Student: A glutamine on one of the target's helices meets several of the nanobody's side chains at once. The target is lysophospholipase-like protein 1 isoform X2 from Anabrus simplex.

Target: MAQRSHAWFNRPKVSLDAPEDLTTIDSMAQELSVLVNKEVEQGIPLNRIIVGGFSNGGTMALHLAYRYLPQLSGVFALSTFLNHNSSVYEALQMKTTQELPPLFMCHGDQDGLVSDEWASQTANTLQKLGVDVQFHIIKDADHELTKRELLQLMDWISEKLPPLGELST

Starting nanobody: QVQLVESGGGLVQPGGSLRLSCVASGFTLGDYPMNWFRQAPGKEREFVAGVFGGRSRKYYADSVKGRFTVSRDDAKNTVYLQMNSLKPEDTGVYYCKRFDESLNEYLWGQGTQVTVSS

Here is the predicted structure of the unmutated complex.
Amino acid sequence: MAQRSHAWFNRPKVSLDAPEDLTTIDSMAQELSVLVNKEVEQGIPLNRIIVGGFSNGGTMALHLAYRYLPQLSGVFALSTFLNHNSSVYEALQMKTTQELPPLFMCHGDQDGLVSDEWASQTANTLQKLGVDVQFHIIKDADHELTKRELLQLMDWISEKLPPLGELST
Amino acid sequence: QVQLVESGGGLVQPGGSLRLSCVASGFTLGDYPMNWFRQAPGKEREFVAGVFGGRSRKYYADSVKGRFTVSRDDAKNTVYLQMNSLKPEDTGVYYCKRFDESLNEYLWGQGTQVTVSS
């Protein structure tokens, strides 16, 4: 029995040193940008939109936020990493002001698919490029979403997107 | 006190070469990304080149690829920009840049003028 899985983009190898497949990454980012821009056209400003994802979805969120939509309110990237020579890093080097979406990252320390060291290197690199990164290691977690990290994420989201009623005064 | 000081600019004929230096003080270069930008009169600053995470990762604007080389010397705490085959459109003030984590701001040098006569 053959099984097919959906992929956000093509990834030839799960490794820091593998090249990015920018053709498939950029194709997906353009599609996602259209969806976000439709919300903006309906009156939701970019600085009230957070994007994020898990695993390859988290990688896509990083590309979307830092290469396409830098005015987003924030981005979260869970159990993921960027390749060593990622185009996200190239784009960030071109910035002249530190007006970048803040980033929330979490990673399990028992992740057998994506090393938490790769996530740590990603977070550290983004921080040195000027991103406000909050990074958490989740003890005893594999390549999975945990309730512990989702509670931390919800707190972070509340901080970055406070209720609008208080802002009108 | 963290500072970046550029030098090595000047007047040069088209096709000539210059080597710019950016001397860092108050910190070591380490694994921090270091960038060169330039600004022509009446234009915004534009990215030229970067060296990142040590000497193994280098980035260039398309307009300078094959002509410019970025490098660093840890013993002198200095980043270099070797500029060959210079063109009039390379004229401008060249700045080096890094992110200052303690200030949460980009730190810029004062700049050095490069003029390529037509």
């Amino acid at each position: 029995m053959a099984q097919r899985s959906h992929a956000w983009f093509n990834r030839p190898k799960v490794s820091l040193d593998a090249p990015e497949d920018l053709t498939t990454i950029d194709s997906m980012a353009q599609e996602l940008s259209v969806l976000v821009n439709k919300e903006v056209e309906q009156g939701i400003p970019l600085n009230r939109i957070i994007v994020g994802g898990f695993s390859n979805g988290g990688t896509m969120a990083l590309h979307l936020a830092y290469r396409y939509l830098p005015q987003l309110s924030g981005v979260f990237a869970l159990s993921t990493f960027l390749n060593h020579n990622s185009s996200v890093y190239e784009a960030l080097q071109m910035k002249t002001t530190q007006e970048l979406p803040p980033l929330f990252m979490c990673h399990g320390d028992q992740d057998g698919l994506v090393s938490d060291e790769w996530a740590s290197q990603t977070a550290n690199t983004l921080q040195k490029l000027g991103v406000d990164v909050q990074f958490h290691i989740i003890k005893d977690a594999d390549h999975e979403l945990t309730k512990r990290e989702l509670l931390q994420l919800m707190d972070w989201i509340s901080e970055k997107l406070p209720p609008l009623g208080e802002l009108s005064t | 006190q963290v500072q970046l000081v550029e030098s090595g600019g000047g007047l040069v004929q088209p096709g000539g070469s210059l080597r710019l230096s950016c001397v860092a003080s108050g910190f070591t270069l380490g694994d921090y990304p270091m960038n060169w930008f330039r600004q022509a009169p009446g234009k915004e600053r534009e990215f030229v080149a970067g060296v990142f995470g040590g000497r193994s990762r280098k980035y260039y604007a398309d307009s300078v690829k094959g002509r410019f080389t970025v490098s660093r010397d840890d013993a002198k705490n200095t980043v270099y920009l070797q500029m060959n085959s210079l063109k009039p459109e390379d004229t401008g003030v060249y700045y080096c840049k890094r992110f200052d984590e303690s200030l949460n701001e980009y730190l810029w040098g004062q700049g050095t003028q490069v003029t390529v006569s037509s």

What surrounds that glutamine?

Tutor: It is Gln93, with each chain numbered sequentially rather than by an antibody scheme. The binder's Asn35, Phe47, Tyr59 and Lys97 all contact it. Nearby, binder Tyr106 lies along the target loop from Lys95 to Gln98, while CDR1 and binder Phe99 cover target Lys128 to Gly130. All structures and binding effects here are inferred by computation, not observed.

Student: What happens with P33S in CDR1 and F99L in CDR3?

Tutor: Predicted binding is greatly reduced, so the starting design remains the incumbent, our best so far. Its Pro33 rests on target Leu129, and its Phe99 on target Gln98, Lys128 and Gly130. The mutant cannot be placed reliably. Removing both rings may strip away useful nonpolar surface, but their effects are not separated here.

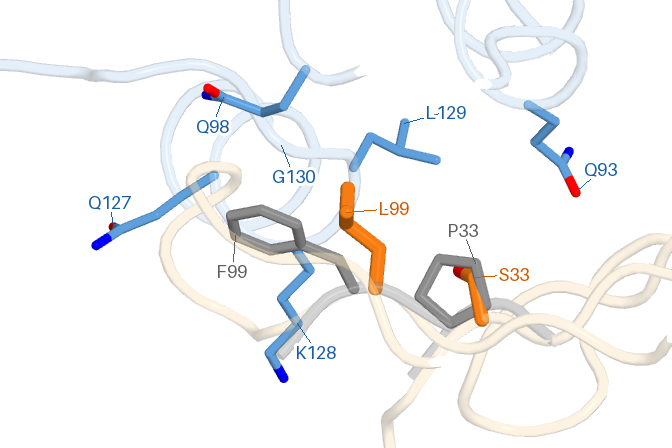
P33S and F99L are overlaid on the earlier pose near target Lys128 and Leu129, with old side chains gray, new ones orange and target residues blue. Only one of the repeated predictions is pictured each time, with dashes for its possible hydrogen bonds; the text follows the consensus of the predictions, so the two can differ.

Student: How about R57I in CDR2, with L103R and E105R in CDR3?

Tutor: Predicted binding is improved, and this mutant becomes the incumbent. Binder Arg57 hydrogen-bonds to target His84, whereas the compact, nonpolar isoleucine sits against both His84 and Asn85. Position 103 has no lasting contact either way, and the new Arg105 only grazes target Gln98. Binder Arg55 also gains packing and a hydrogen bond with target Thr125. No single change can take the credit.

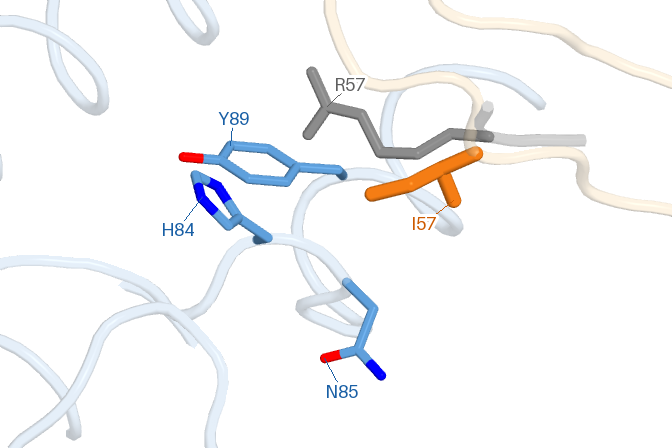
R57I is shown beside target His84, Asn85 and Tyr89.

Student: And F99L by itself?

Tutor: It is computed to be unfavorable. The incumbent's phenylalanine spans target Gln98, Lys128, Leu129 and Gly130, while leucine reaches only Lys128 and Gly130. Both are hydrophobic, so the breadth of the ring probably matters. Phe99 stays.

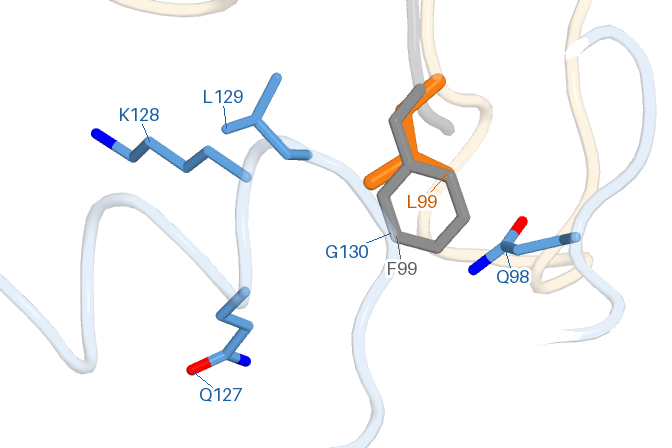
F99L is shown with target Gln98 and Gln127 through Gly130.

Student: What do N104S and Y106T do in CDR3?

Tutor: They sharply reduce predicted binding. In the incumbent, Asn104 hydrogen-bonds to target Gln98, and Tyr106 covers target Lys95 through Gln98 while bonding to the Leu129 backbone. The mutant has no dependable pose. Its shorter side chains may fail to reach those partners, and neither is kept.

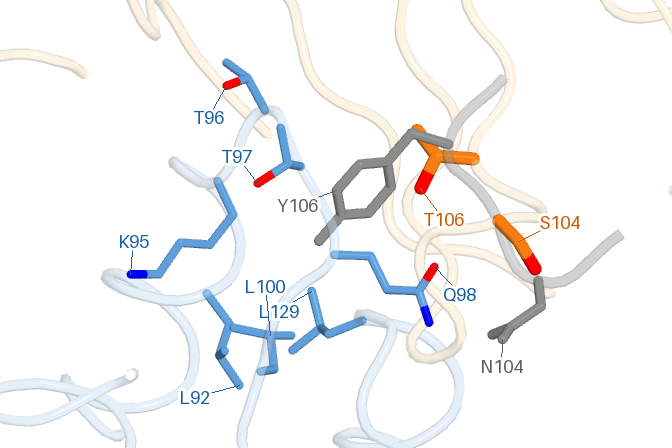
N104S and Y106T are overlaid on the earlier pose near target Lys95 through Gln98 and Leu129.

Student: What about I57Y and Y59N in CDR2?

Tutor: Predicted binding is reduced, and the incumbent stands. Tyrosine at 57 keeps target Asn85 but loses His84. Binder Tyr59 lies against Glu90 and Gln93 on the target helix, whereas asparagine merely brushes them and Met94. Binder Arg55 also stops packing against target Thr125. Thinner packing at either changed position could be responsible.

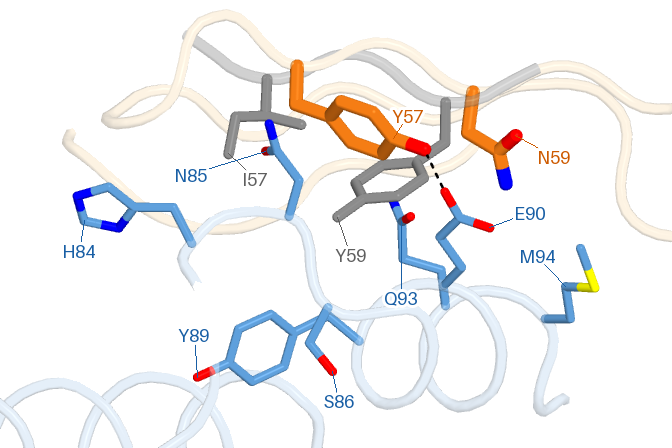
I57Y and Y59N are shown with target His84, Asn85, Glu90 and Gln93.

Student: How does N104R in CDR3 fare?

Tutor: It is computed to be favorable and joins the incumbent. Asparagine's hydrogen bond to target Gln98 gives way to one from arginine to the target's Gly130 backbone, plus packing against Asp132. A long, positive side chain plausibly suits that acidic neighbor. Meanwhile, binder Tyr106 switches its hydrogen bond from the backbone of target Leu129 to that of Thr97.

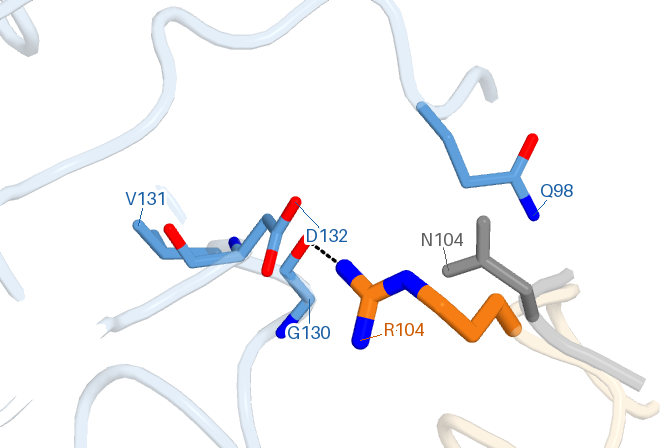
N104R is shown with target Gln98, Gly130 and Asp132.

Student: What comes of G54D in CDR2 with Y106F in CDR3?

Tutor: Predicted binding is improved, so both changes carry forward. Aspartate lightly touches target Thr125, where glycine has no steady contact. Phenylalanine still covers target Lys95 through Gln98 but lacks the hydroxyl, and the bond to Thr97 goes. Binder Arg104 also loses its bond to target Gly130, and binder Phe52 its packing against target Gln93. These contacts do not explain the gain, though they suggest the hydroxyl is dispensable.

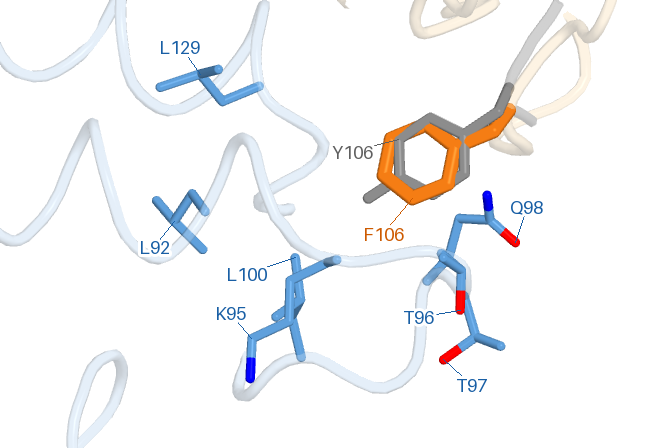
Y106F is shown beside target Lys95 through Gln98.

Student: And F106L at that same position?

Tutor: That change is computed to be unfavorable, so phenylalanine remains. Leucine retains target Thr96 and Thr97 but gives up Lys95 and Gln98. The binder's Phe52 and Arg104 recover the contacts just mentioned, without making up the difference. As at binder position 99, a broad ring seems to cover the surface better.

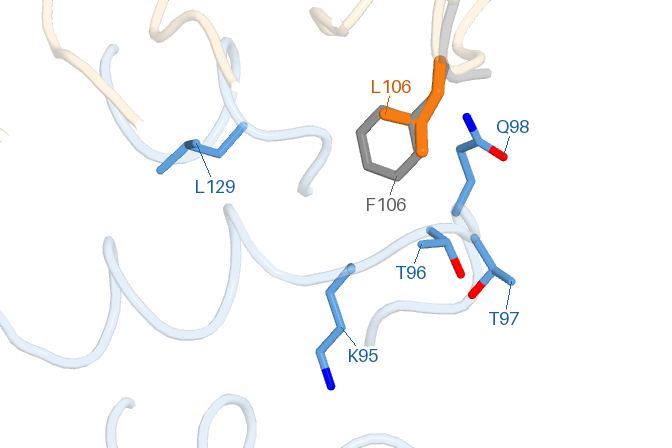
F106L is shown with target Lys95 through Gln98 and Leu129.

Student: What does N35F do in CDR1?

Tutor: Predicted binding is greatly reduced, and the change is dropped. Asparagine both touches and hydrogen-bonds to target Gln93. Phenylalanine touches Gln93 and adds target Leu129, but cannot form that bond, and binder Arg55 loses its bond to target Thr125. The glutamine appears to prefer a small polar partner here to extra hydrophobic bulk.

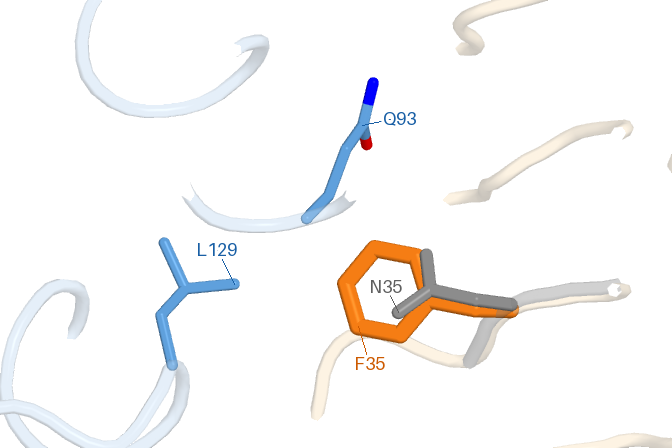
N35F is shown with target Gln93 and Leu129.

Student: How about I57L and Y59K in CDR2?

Tutor: The pair reduces predicted binding and is set aside. Leucine keeps target Asn85 but loses His84. Lysine only skims target Asn85 and Gln93, giving up tyrosine's packing with no salt bridge to Glu90 in return. At target Gln93, binder Phe52 gains packing and binder Asn35 loses it. A nearby opposite charge does not guarantee a pairing.

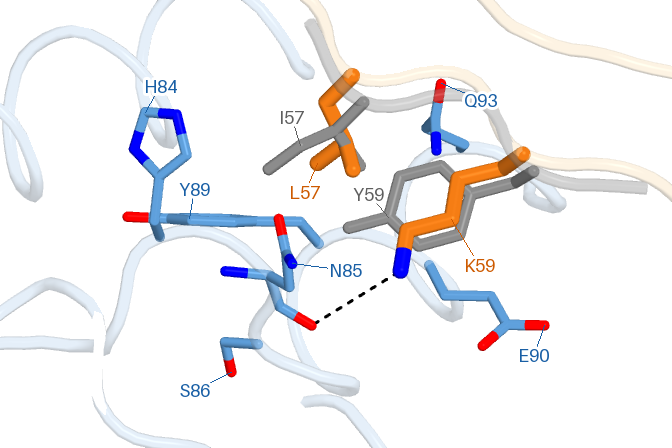
I57L and Y59K are shown with target His84, Asn85, Glu90 and Gln93.

Student: What happens with F52H and Y59W, also in CDR2?

Tutor: Together they are computed to be unfavorable, leaving the incumbent in place. Binder Phe52 nestles against target Tyr89, Thr125 and Leu129, while the more polar histidine only grazes His84, Tyr89 and Thr125. Tryptophan keeps target Glu90 and Gln93 and adds Asn85. Binder Arg55 loses its hydrogen bonds to target Thr125 and the His84 backbone. The contacts point toward F52H, but that change is not isolated.

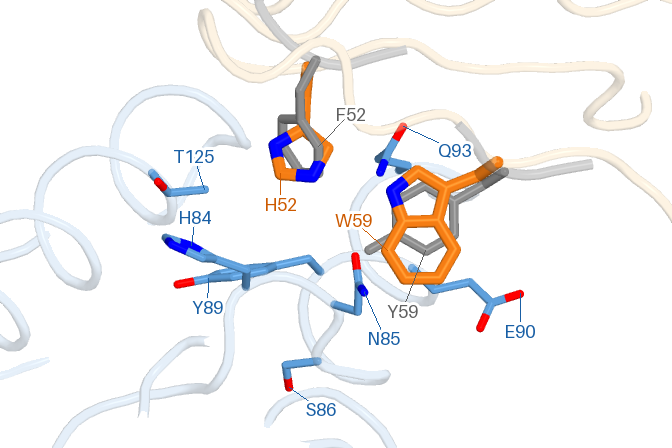
F52H and Y59W are shown with target Tyr89, Glu90, Gln93 and Thr125.

Student: And Y59F alone?

Tutor: Predicted binding is essentially unchanged, so the incumbent keeps tyrosine. Phenylalanine preserves the packing against target Glu90 and Gln93 and adds Asn85, while binder Phe52 picks up target Gln93. The ring probably matters more than the hydroxyl.

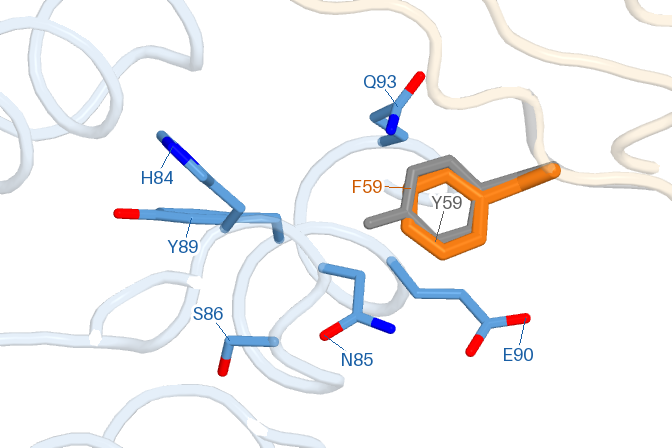
Y59F is shown with target Asn85, Glu90 and Gln93.

Student: What about G50D in CDR2 with F99I in CDR3?

Tutor: They are computed to be strongly unfavorable, and neither is kept. In the incumbent, Gly50 just brushes target Gln93, and Phe99 covers target Lys128 through Gly130. No trustworthy pose emerges for the mutant. Aspartate might push a charge into a tight space, and isoleucine might cover less than the ring.

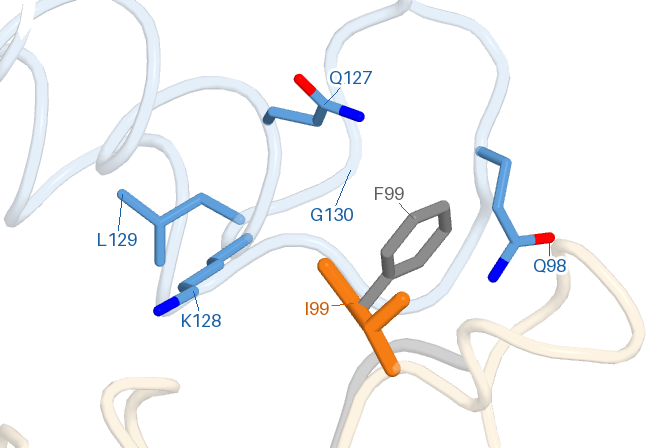
F99I is overlaid on the earlier pose near target Lys128, Leu129 and Gly130.

Student: What does K97D do in CDR3?

Tutor: Predicted binding is sharply reduced, so lysine stays. Binder Lys97 hydrogen-bonds to the backbone of target Gln93 and Lys95. Aspartate is shorter, negative and unable to donate those bonds to backbone oxygens. That is a likely cause, although the mutant's placement is too uncertain to confirm it.

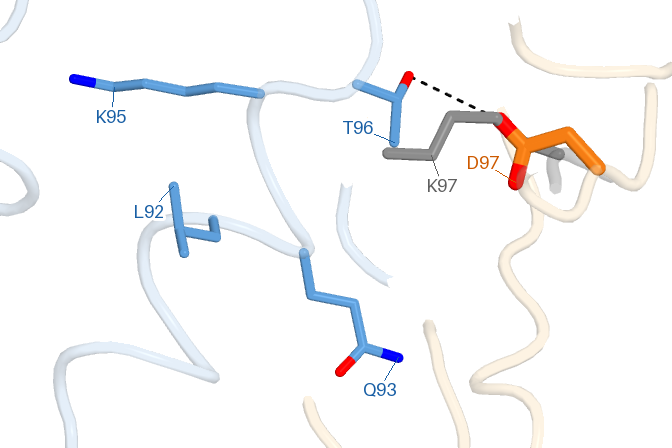
K97D is shown with target Leu92, Gln93, Lys95 and Thr96.

Student: How does G50Y in CDR2 fare?

Tutor: It is computed to be strongly unfavorable and is not adopted. Tyrosine presses against target Glu90 and Gln93, where glycine hardly reaches Gln93. Its neighbors shift too: binder Asn35 and Phe47 lose packing against target Gln93, binder Pro33 trades target Lys128 for Gln93, and binder Tyr59 gains target Met94. The added bulk probably disturbs the fit around the glutamine.

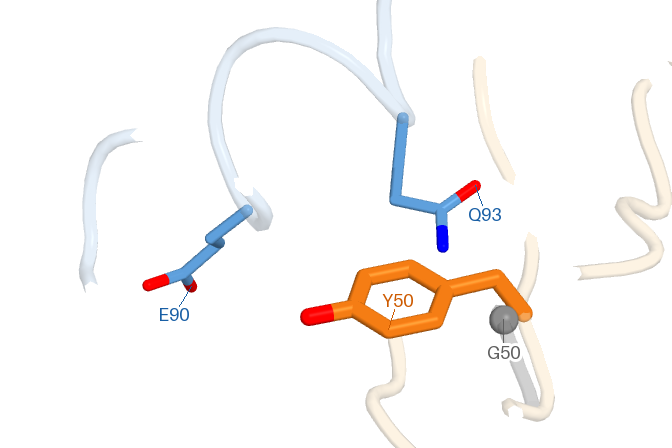
G50Y is shown with target Glu90 and Gln93.

Student: Which design comes out best overall?

Tutor: The incumbent carrying G54D, R57I, L103R, N104R, E105R and Y106F. Its predicted binding is greatly improved over the start, and its interface is modelled with confidence.

Final nanobody: QVQLVESGGGLVQPGGSLRLSCVASGFTLGDYPMNWFRQAPGKEREFVAGVFGDRSIKYYADSVKGRFTVSRDDAKNTVYLQMNSLKPEDTGVYYCKRFDESRRRFLWGQGTQVTVSS

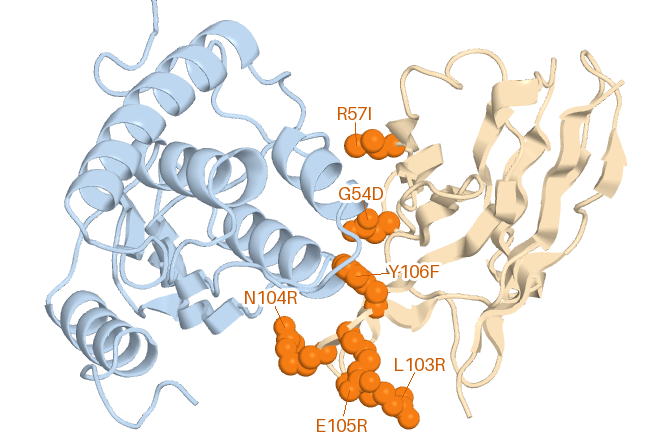
The final complex shows the target in pale blue and the binder in pale orange, with side chains that differ from the start as orange spheres.

Student: So what does this target want from a binder?

Tutor: The predictions favor broad aromatic rings at binder positions 99 and 106, covering target Lys128 to Gly130 and Lys95 to Gln98 respectively. Around target Gln93, they favor the binder's hydrogen-bonding Asn35 and Lys97, a tiny Gly50, and tyrosine or phenylalanine at 59. They also favor arginine at 104, beside target Asp132.

The binder's hydrophobic Phe52 and Ile57 look useful too, though that evidence comes from combined changes. Binder Asp31 forms a salt bridge with target Lys128, binder Arg55 bonds to target His84 and Thr125, and framework Phe37, Phe47 and Trp108 add packing, but none of these is varied.

The predictions argue against shrinking the rings at 99 and 106, putting bulk at 35 or 50, and reversing the charge at 97. New contacts help little if they come at the cost of the fit around the target's glutamine.